The starting design was a 93-residue helical minibinder that lay across both the strands and the helices of its target, an SRPBCC domain-containing protein from Amycolatopsis.

Target sequence: MGGTKLTSDDAVRTATGRGFGEWGEVLDAWGARGQGHGEIVGRLVEDYQLGNWWAQTVTVEYERSRGLRPRNGGRDGLFTVSASRTIEASVDDVYKAVAEPAAREEWLDGDRLALRTSQRNKSARFDWGDGATRVNIGFVDKGTKTRIALVHERIVDEETADNFKAYWRDSLTKLKTKLESS

Starting binder sequence: SKKERQEELEDEIEEKADALAIYKGNPLDPKEREVAKDQTLEFYDLVAELKKISKNSREDLIKEGELLGGDKSELEAMSDDEILDFMFSFPIN

In silico complex, binder last:
Amino acid sequence: MGGTKLTSDDAVRTATGRGFGEWGEVLDAWGARGQGHGEIVGRLVEDYQLGNWWAQTVTVEYERSRGLRPRNGGRDGLFTVSASRTIEASVDDVYKAVAEPAAREEWLDGDRLALRTSQRNKSARFDWGDGATRVNIGFVDKGTKTRIALVHERIVDEETADNFKAYWRDSLTKLKTKLESS
Amino acid sequence: SKKERQEELEDEIEEKADALAIYKGNPLDPKEREVAKDQTLEFYDLVAELKKISKNSREDLIKEGELLGGDKSELEAMSDDEILDFMFSFPIN
């Protein structure tokens, strides 16, 4: 008789018919140690009819228990950072402030973005510097506000990734201040 | 403190959910698809940690669903289990 916590052994047993240990045995017998996360989740959904939440939860617990969790930085050893802000400005204004190089000069110190592709008011994809890393930016129209989010990909080490995380958080704050101050 | 860690996790989860929305809204090349999968794993790690240290109120589940792009009125019509299933059906296959 456990509490109602969603990650407890009692919770998973009630929801799926097996506890985490029993799922571990099923997955080991199938050969999950040689599979990726998506293959394990897919097996649970397709062959055992787990819902998405429980399939992911069982897979994560399995990977942790077997020391198989991917590194923070993905399977290829590269790092990704993200940042986001809500800005009280139209999506048109936020998009233009990001997509146009002259507009970026007004808020983005050390700008090394080079636009590759974009979809007006929806997304912009950039190379950073020499193109070894990339920045993807998304825009969501929230009426009088815009949610901007970005992802900086393929960063070679954790220290550099941490530096970019701080840089982008600061830069998005400057963008917010600039666009809200008129 | 536990409350400070909870607030930190909520902020990180919001940022990660917004990052995942970038991938959901656009066609992905194979390299972007791998990044999206890795970011999804990080998101699940953060949510799992939050669920271990917080009370899992319905209000929290609705807020978390909104962060992943769910409509508030639709989430309010869902059961807690349906909200959790919605949250973990996104963003990438």
């Amino acid at each position: 008789m456990g509490g109602t916590k969603l990650t407890s052994d009692d919770a998973v047993r009630t929801a799926t018919g097996r506890g985490f240990g029993e799922w571990g045995e099923v997955l080991d017998a199938w050969g999950a140690r040689g599979q990726g996360h998506g293959e394990i989740v897919g097996r649970l959904v397709e062959d055992y009819q787990l819902g998405n939440w429980w399939a992911q939860t069982v897979t994560v617990e399995y990977e942790r228990s077997r020391g198989l969790r991917p590194r923070n930085g993905g399977r290829d050893g590269l790092f990704t950072v993200s940042a986001s802000r809500t800005i009280e400005a139209s999506v048109d204004d936020v998009y233009k402030a990001v997509a146009e190089p002259a507009a970026r000069e007004e808020w983005l110190d050390g700008d090394r973005l080079a636009l590759r592709t974009s979809q007006r008011n929806k997304s912009a994809r950039f190379d950073w510097g020499d193109g070894a890393t990339r920045v993807n930016i998304g825009f969501v129209d929230k009426g009088t506000k815009t949610r901007i989010a970005l992802v900086h990909e393929r960063i070679v080490d954790e220290e550099t990734a941490d530096n970019f995380k701080a840089y982008w958080r600061d830069s998005l704050t400057k963008l917010k201040t600039k666009l809200e101050s008129s | 403190s536990k409350k400070e860690r909870q607030e930190e996790l909520e902020d990180e989860i919001e940022e990660k959910a917004d990052a995942l929305a970038i991938y959901k809204g656009n066609p992905l090349d194979p390299k972007e698809r791998e990044v999206a999968k890795d970011q999804t794993l990080e998101f699940y790690d953060l949510v799992a940690e939050l669920k271990k240290i917080s009370k899992n109120s319905r209000e929290d589940l609705i807020k978390e669903g909104e962060l992943l792009g769910g409509d508030k009125s639709e989430l309010e019509a869902m059961s807690d289990d349906e909200i959790l299933d919605f949250m973990f059906s996104f963003p990438i296959n």

On the binder's first helix, Glu14 and Asp18 paired with target Arg147, while Ile22 and Tyr23 rested on the strands. The second helix presented Glu32, Asp38 and Asp45 to target arginines, and the fifth set Leu84, Asp85 and Phe88 around target Trp53. All structures here, and all gains, losses and ties in binding, were computed rather than measured.

## Trial 1: D29Q and D45L

Binder Asp29, in a loop, grazed target Arg134, while Asp45 formed salt bridges with target Arg64 and Arg69. With D29Q and D45L installed, the design was predicted to be an inferior binder to the start, which remained the running best. No reliable pose emerged. Removing acids beside arginines plausibly cost attraction, although neither mutation was tested alone.

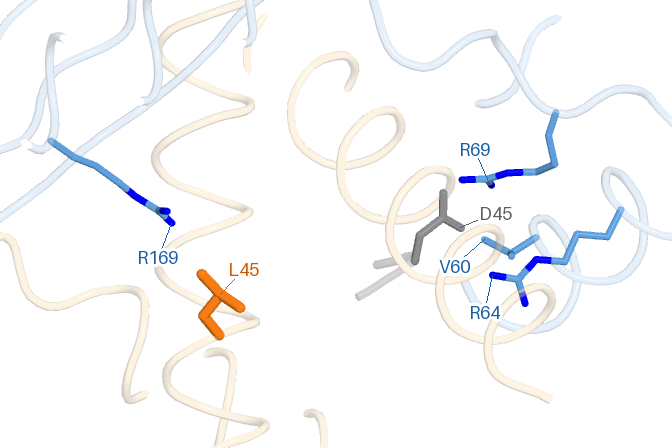
D45L overlaid on the earlier pose near target Arg64 and Arg69, with the old side chain gray, the new one orange and target residues blue. Throughout, dashed lines are the polar contacts of just the one model drawn; the text counts only contacts that most of the models share.

## Trial 2: D18E and D85S

Binder Asp18 hydrogen-bonded to target Ser84 and paired with Arg147; binder Asp85 bonded to the backbone of target Asn52 and Trp53. The predicted binding outlook for D18E with D85S was negative. The variant could not be placed with confidence. Hydrogen bonds depend on distance, so a longer acid or a shorter, neutral serine may have fitted poorly.

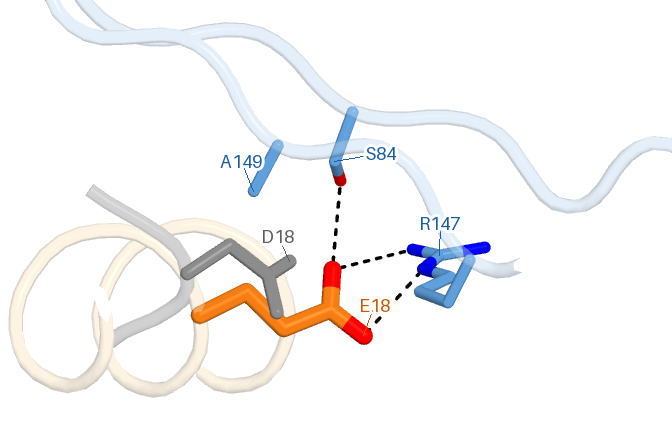
D18E beside target Ser84, Arg147 and Ala149.

## Trial 3: K16M and D38P

Lys16, on the binder's first helix, lightly touched target Ser82, and binder Asp38 engaged target Gly74 and Arg75. Built from the running best, the K16M and D38P variant was modelled as the weaker binder. Its position on the target was uncertain. Proline lacks a backbone amide hydrogen and may have disturbed the second helix, though K16M could have contributed.

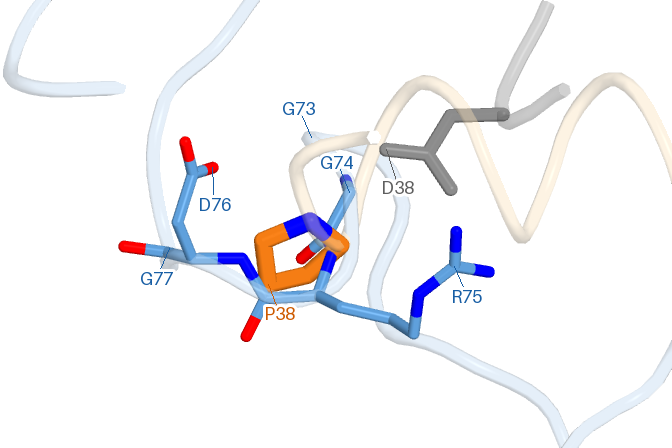
D38P overlaid on the earlier pose beside the target loop from Gly73 to Gly77.

## Trial 4: V35L and L41Q

On the binder's second helix, Val35 lay against target Thr80 and Glu153, and Leu41 met target His37 and Arg69. Carrying V35L and L41Q, the binder was expected to interact more weakly than the running best. No dependable pose was available to explain this. Crowding at position 35 and lost hydrophobic packing at position 41 were both possible.

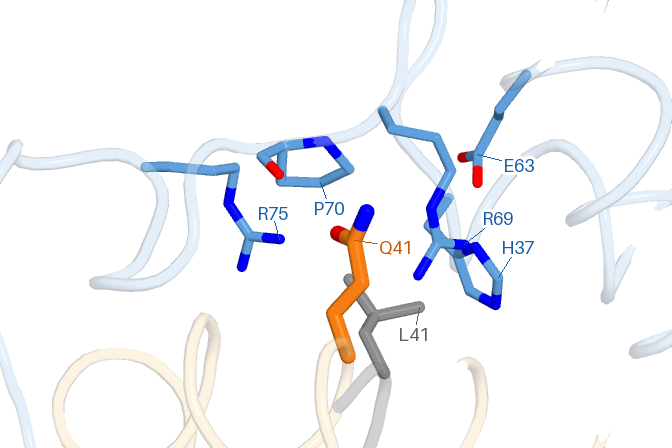
L41Q overlaid on the earlier pose near target His37, Glu63 and Arg69.

## Trial 5: D38E and Q39L

Binder Asp38 touched target Gly74 and held Arg75 through a salt bridge and a backbone hydrogen bond; binder Gln39 rested on target Thr80. When the D38E and Q39L variant was compared with the running best, its predicted binding was far better, and both mutations were carried forward.

Glu38 kept only the Gly74 contact, and Leu39 had no steady partner, so local contacts did not explain the gain. The pose shifted, however. Binder Tyr23 gained a hydrogen bond to target Asn136, binder Glu15 lost target Arg169 but reached Ser82, and binder Lys52 no longer sat near the like charge of target Arg64. This reseating may have supplied the benefit.

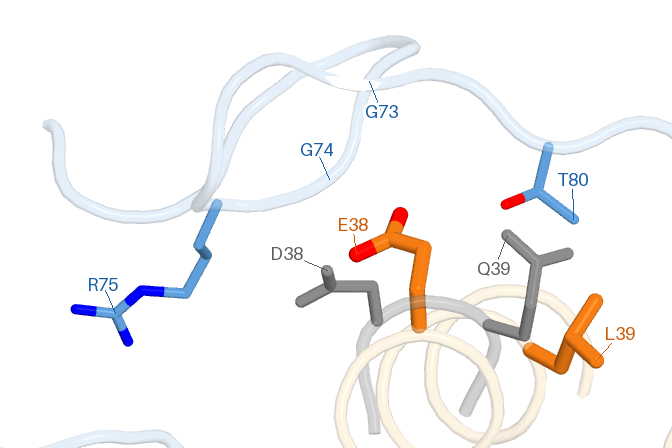
D38E and Q39L near target Gly74, Arg75 and Thr80.

## Trial 6: K31H

Lys31, on the binder's second helix, sat near the positive charge of target Arg154. With K31H installed, the design was predicted to be a roughly equivalent binder, and the running best stood. His31 contacted target Leu78 and Glu153 and hydrogen-bonded to Arg154. Elsewhere, binder Leu41 gained target Val60 while binder Tyr44 lost target Gln56. Either the changes offset one another or position 31 mattered little.

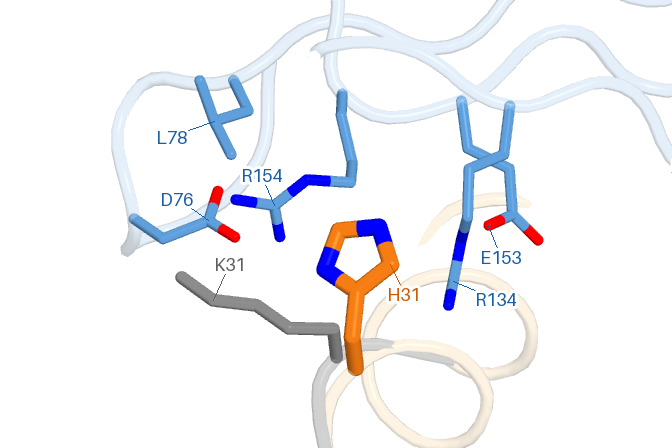
K31H beside target Leu78, Glu153 and Arg154.

## Trial 7: E15Y

Glu15, on the binder's first helix, lay against target Ser82 and Ala83 and formed a salt bridge with Lys165. For E15Y, the computed binding outlook was strongly negative. Tyr15 touched target Ala83, Ser84 and Arg169, but the bridge disappeared, and binder Glu14 and Ile22 lost some packing. A bulky neutral ring apparently could not replace the acid, even though binder Glu12 gained a bridge to target Arg169.

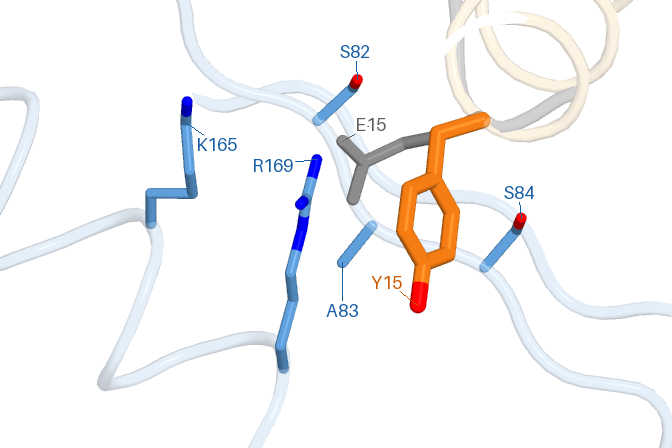
E15Y among target Ser82, Ala83, Ser84, Lys165 and Arg169.

## Trial 8: Y23S and V35S

Binder Tyr23 covered target Val151 and hydrogen-bonded to Asn136 and Glu153, the latter also touched by binder Val35. The Y23S and V35S variant, made from the running best, was predicted to be much the weaker binder. Ser23 made no lasting contact, and binder Ile22 also lost target Val151. Ser35 added a hydrogen bond to target Glu153, which probably could not repay the nonpolar surface given up.

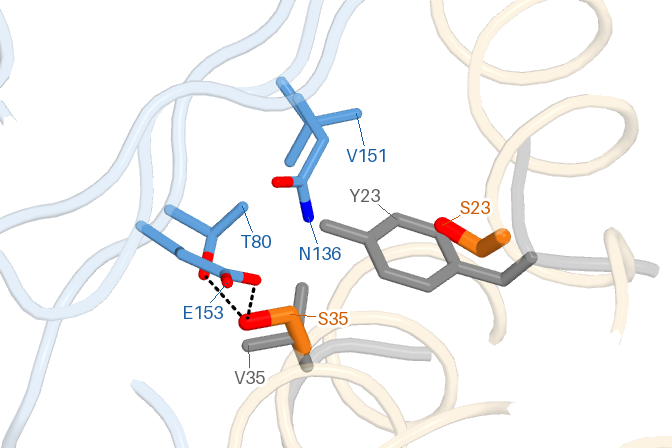
V35S and Y23S near target Thr80, Asn136, Val151 and Glu153.

## Trial 9: L41F and F88Q

Binder Leu41 rested against target His37 and Arg69, and binder Phe88 against target Trp53 and Gln56. Carrying L41F and F88Q, the binder formed a weaker modelled interaction than the running best. Phe41 kept the same partners, as did Gln88, which also hydrogen-bonded to the backbone of target Asn52 and Trp53. The contacts showed no obvious defect; perhaps Trp53 preferred an aromatic neighbor, or phenylalanine was too large at position 41.

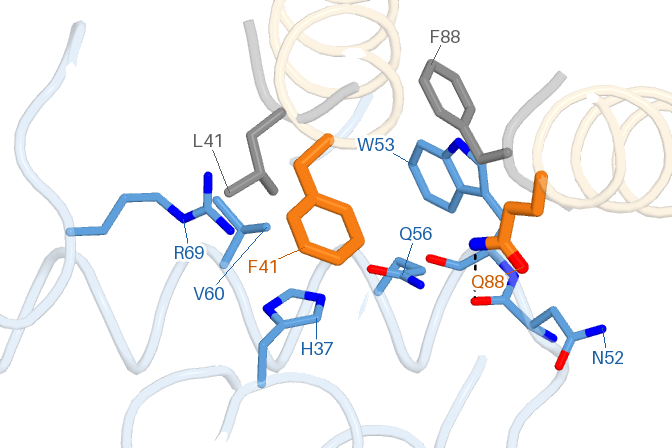
F88Q and L41F with target His37, Asn52, Trp53, Gln56 and Arg69.

## Trial 10: K37Y and L41I

Lys37, on the binder's second helix, only brushed target Glu39, while Leu41 contacted target His37 and Arg69. Assessed against the running best, the K37Y and L41I variant had better predicted binding, and both mutations were kept.

Tyr37 settled against target His37 and Gly38, and Ile41 added target Val60 to leucine's partners. Nearby, binder Glu38 bonded to the backbone of target Arg75, and binder Leu39 reached target Thr80. Broader packing along this helix was the likely reason, with credit belonging to the pair.

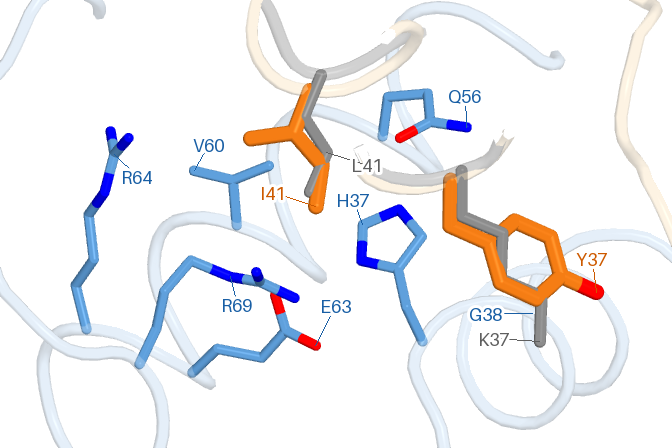
L41I and K37Y near target His37, Gly38, Val60 and Arg69.

## Trial 11: V47I and F88Y

Val47, on the binder's second helix, touched target Trp53, and binder Phe88 lay against target Asn52, Trp53 and Gln56. With V47I and F88Y installed, the design was expected to be a far inferior binder. Ile47 had no stable contact, and Tyr88 lost target Gln56. Binder Tyr37 and Leu39 also lost packing, suggesting that even small additions near Trp53 could unsettle distant parts of the interface.

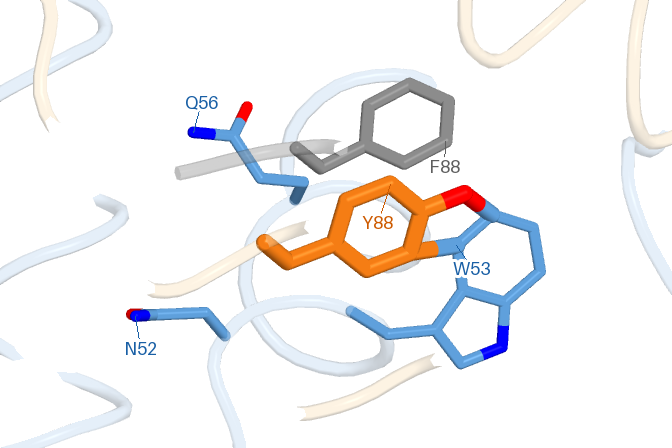
F88Y beside target Asn52, Trp53 and Gln56.

## Trial 12: A19K and I41L

Ala19, on the binder's first helix, skimmed target Ser82, Ala149 and Val151; binder Ile41 met target His37, Val60 and Arg69. The predicted outlook for binding with A19K and I41L was sharply negative. No trustworthy pose was obtained. Earlier designs had accommodated Leu41, so the likelier cause was a long, charged lysine in a tight, largely nonpolar space.

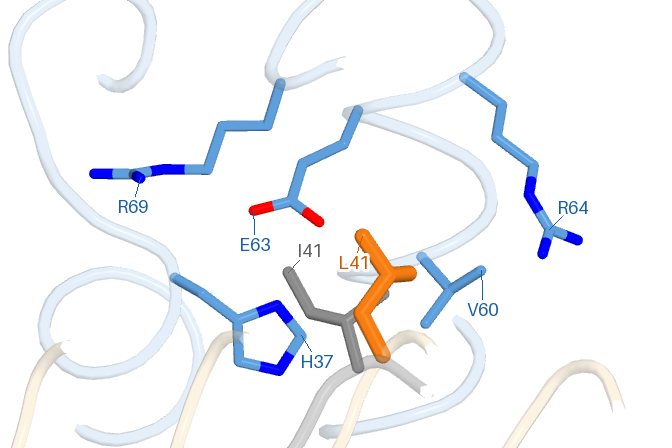
I41L near target His37, Val60 and Arg69.

## Trial 13: E38D

Binder Glu38 now paired with target Arg69, touched Gly74 and bonded to the backbone of Arg75. Derived from the running best, the E38D variant was modelled as the stronger binder and replaced it. Asp38 retained the salt bridge and the Gly74 contact without the hydrogen bond. The shorter acid may have reached the arginine with less loss of flexibility. This return to the starting residue also suggested that Q39L had driven the gain in trial 5, although the surrounding sequence had since changed.

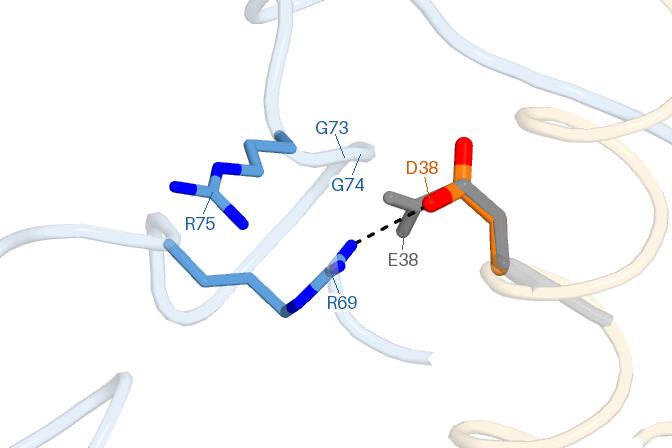
E38D beside target Arg69, Gly74 and Arg75.

## Trial 14: K31R

Binder Lys31 lay against target Arg154 despite their like charges. Carrying K31R, the binder formed a predicted interaction that about matched the running best, so lysine stayed. Arg31 gained a salt bridge to target Glu153 but lay against both Arg134 and Arg154 of the target. Attraction and repulsion may have cancelled or, as histidine also suggested, the position was simply tolerant.

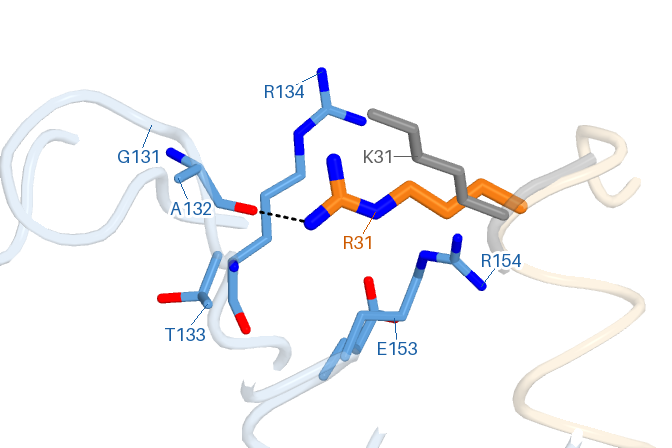
K31R among target Arg134, Glu153 and Arg154.

## Trial 15: A48W and F88S

Ala48, on the binder's second helix, touched target Trp53, while binder Phe88 spanned target Asn52, Trp53 and Gln56. Set against the running best, the A48W and F88S variant had worse computed binding. Trp48 still met Trp53, but Ser88 lost Gln56, and binder Tyr37, Ile41 and Tyr44 also shed contacts. The new ring may have crowded the site, or serine may have left a gap.

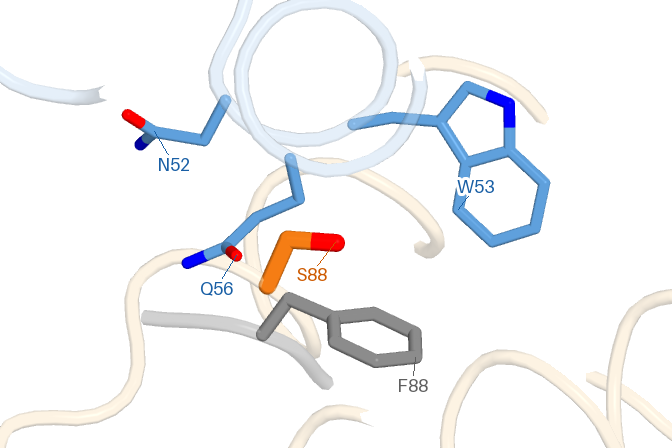
F88S beside target Asn52, Trp53 and Gln56.

## What the target wanted

The best design overall came from trial 13. It differed from the start by K37Y, Q39L and L41I and was predicted to bind far better, with a confidently modelled interface.

Final binder sequence: SKKERQEELEDEIEEKADALAIYKGNPLDPKEREVAYDLTIEFYDLVAELKKISKNSREDLIKEGELLGGDKSELEAMSDDEILDFMFSFPIN

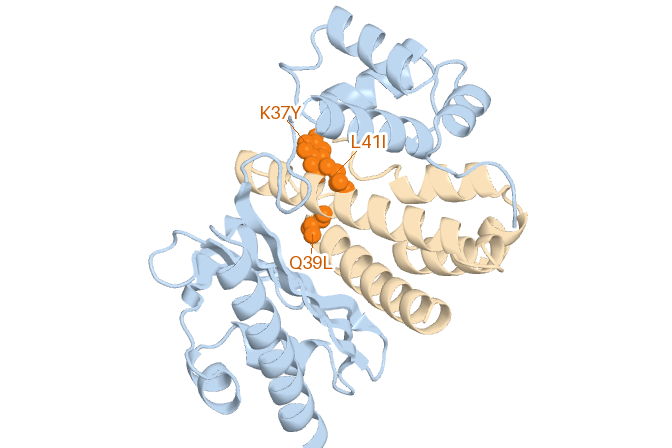
The final complex, with the target pale blue, the binder pale orange and side chains that differ from the start as orange spheres.

The predictions favored acids facing the target's basic residues, most clearly binder Glu15 opposite target Lys165, and aspartate over glutamate at binder position 38. Paired mutations also supported keeping binder Asp18 and Asp45 for salt bridges and Asp85 for hydrogen bonds to the target backbone.

They also favored closely fitted nonpolar and aromatic side chains on the binder: Ile22, Tyr23, Val35 and Leu39 over the strands, with a small Ala19 alongside; Tyr37 and Ile41 against target His37; and Val47, Ala48 and Phe88 around target Trp53. Binder position 31 accepted lysine, histidine or arginine.

The changes to avoid, mostly inferred from pairs, were removing interface acids, placing proline in the second helix or lysine at position 19, trading packing residues for small polar ones, and resizing the side chains around target Trp53. Added hydrogen bonds alone were no assurance of better predicted binding.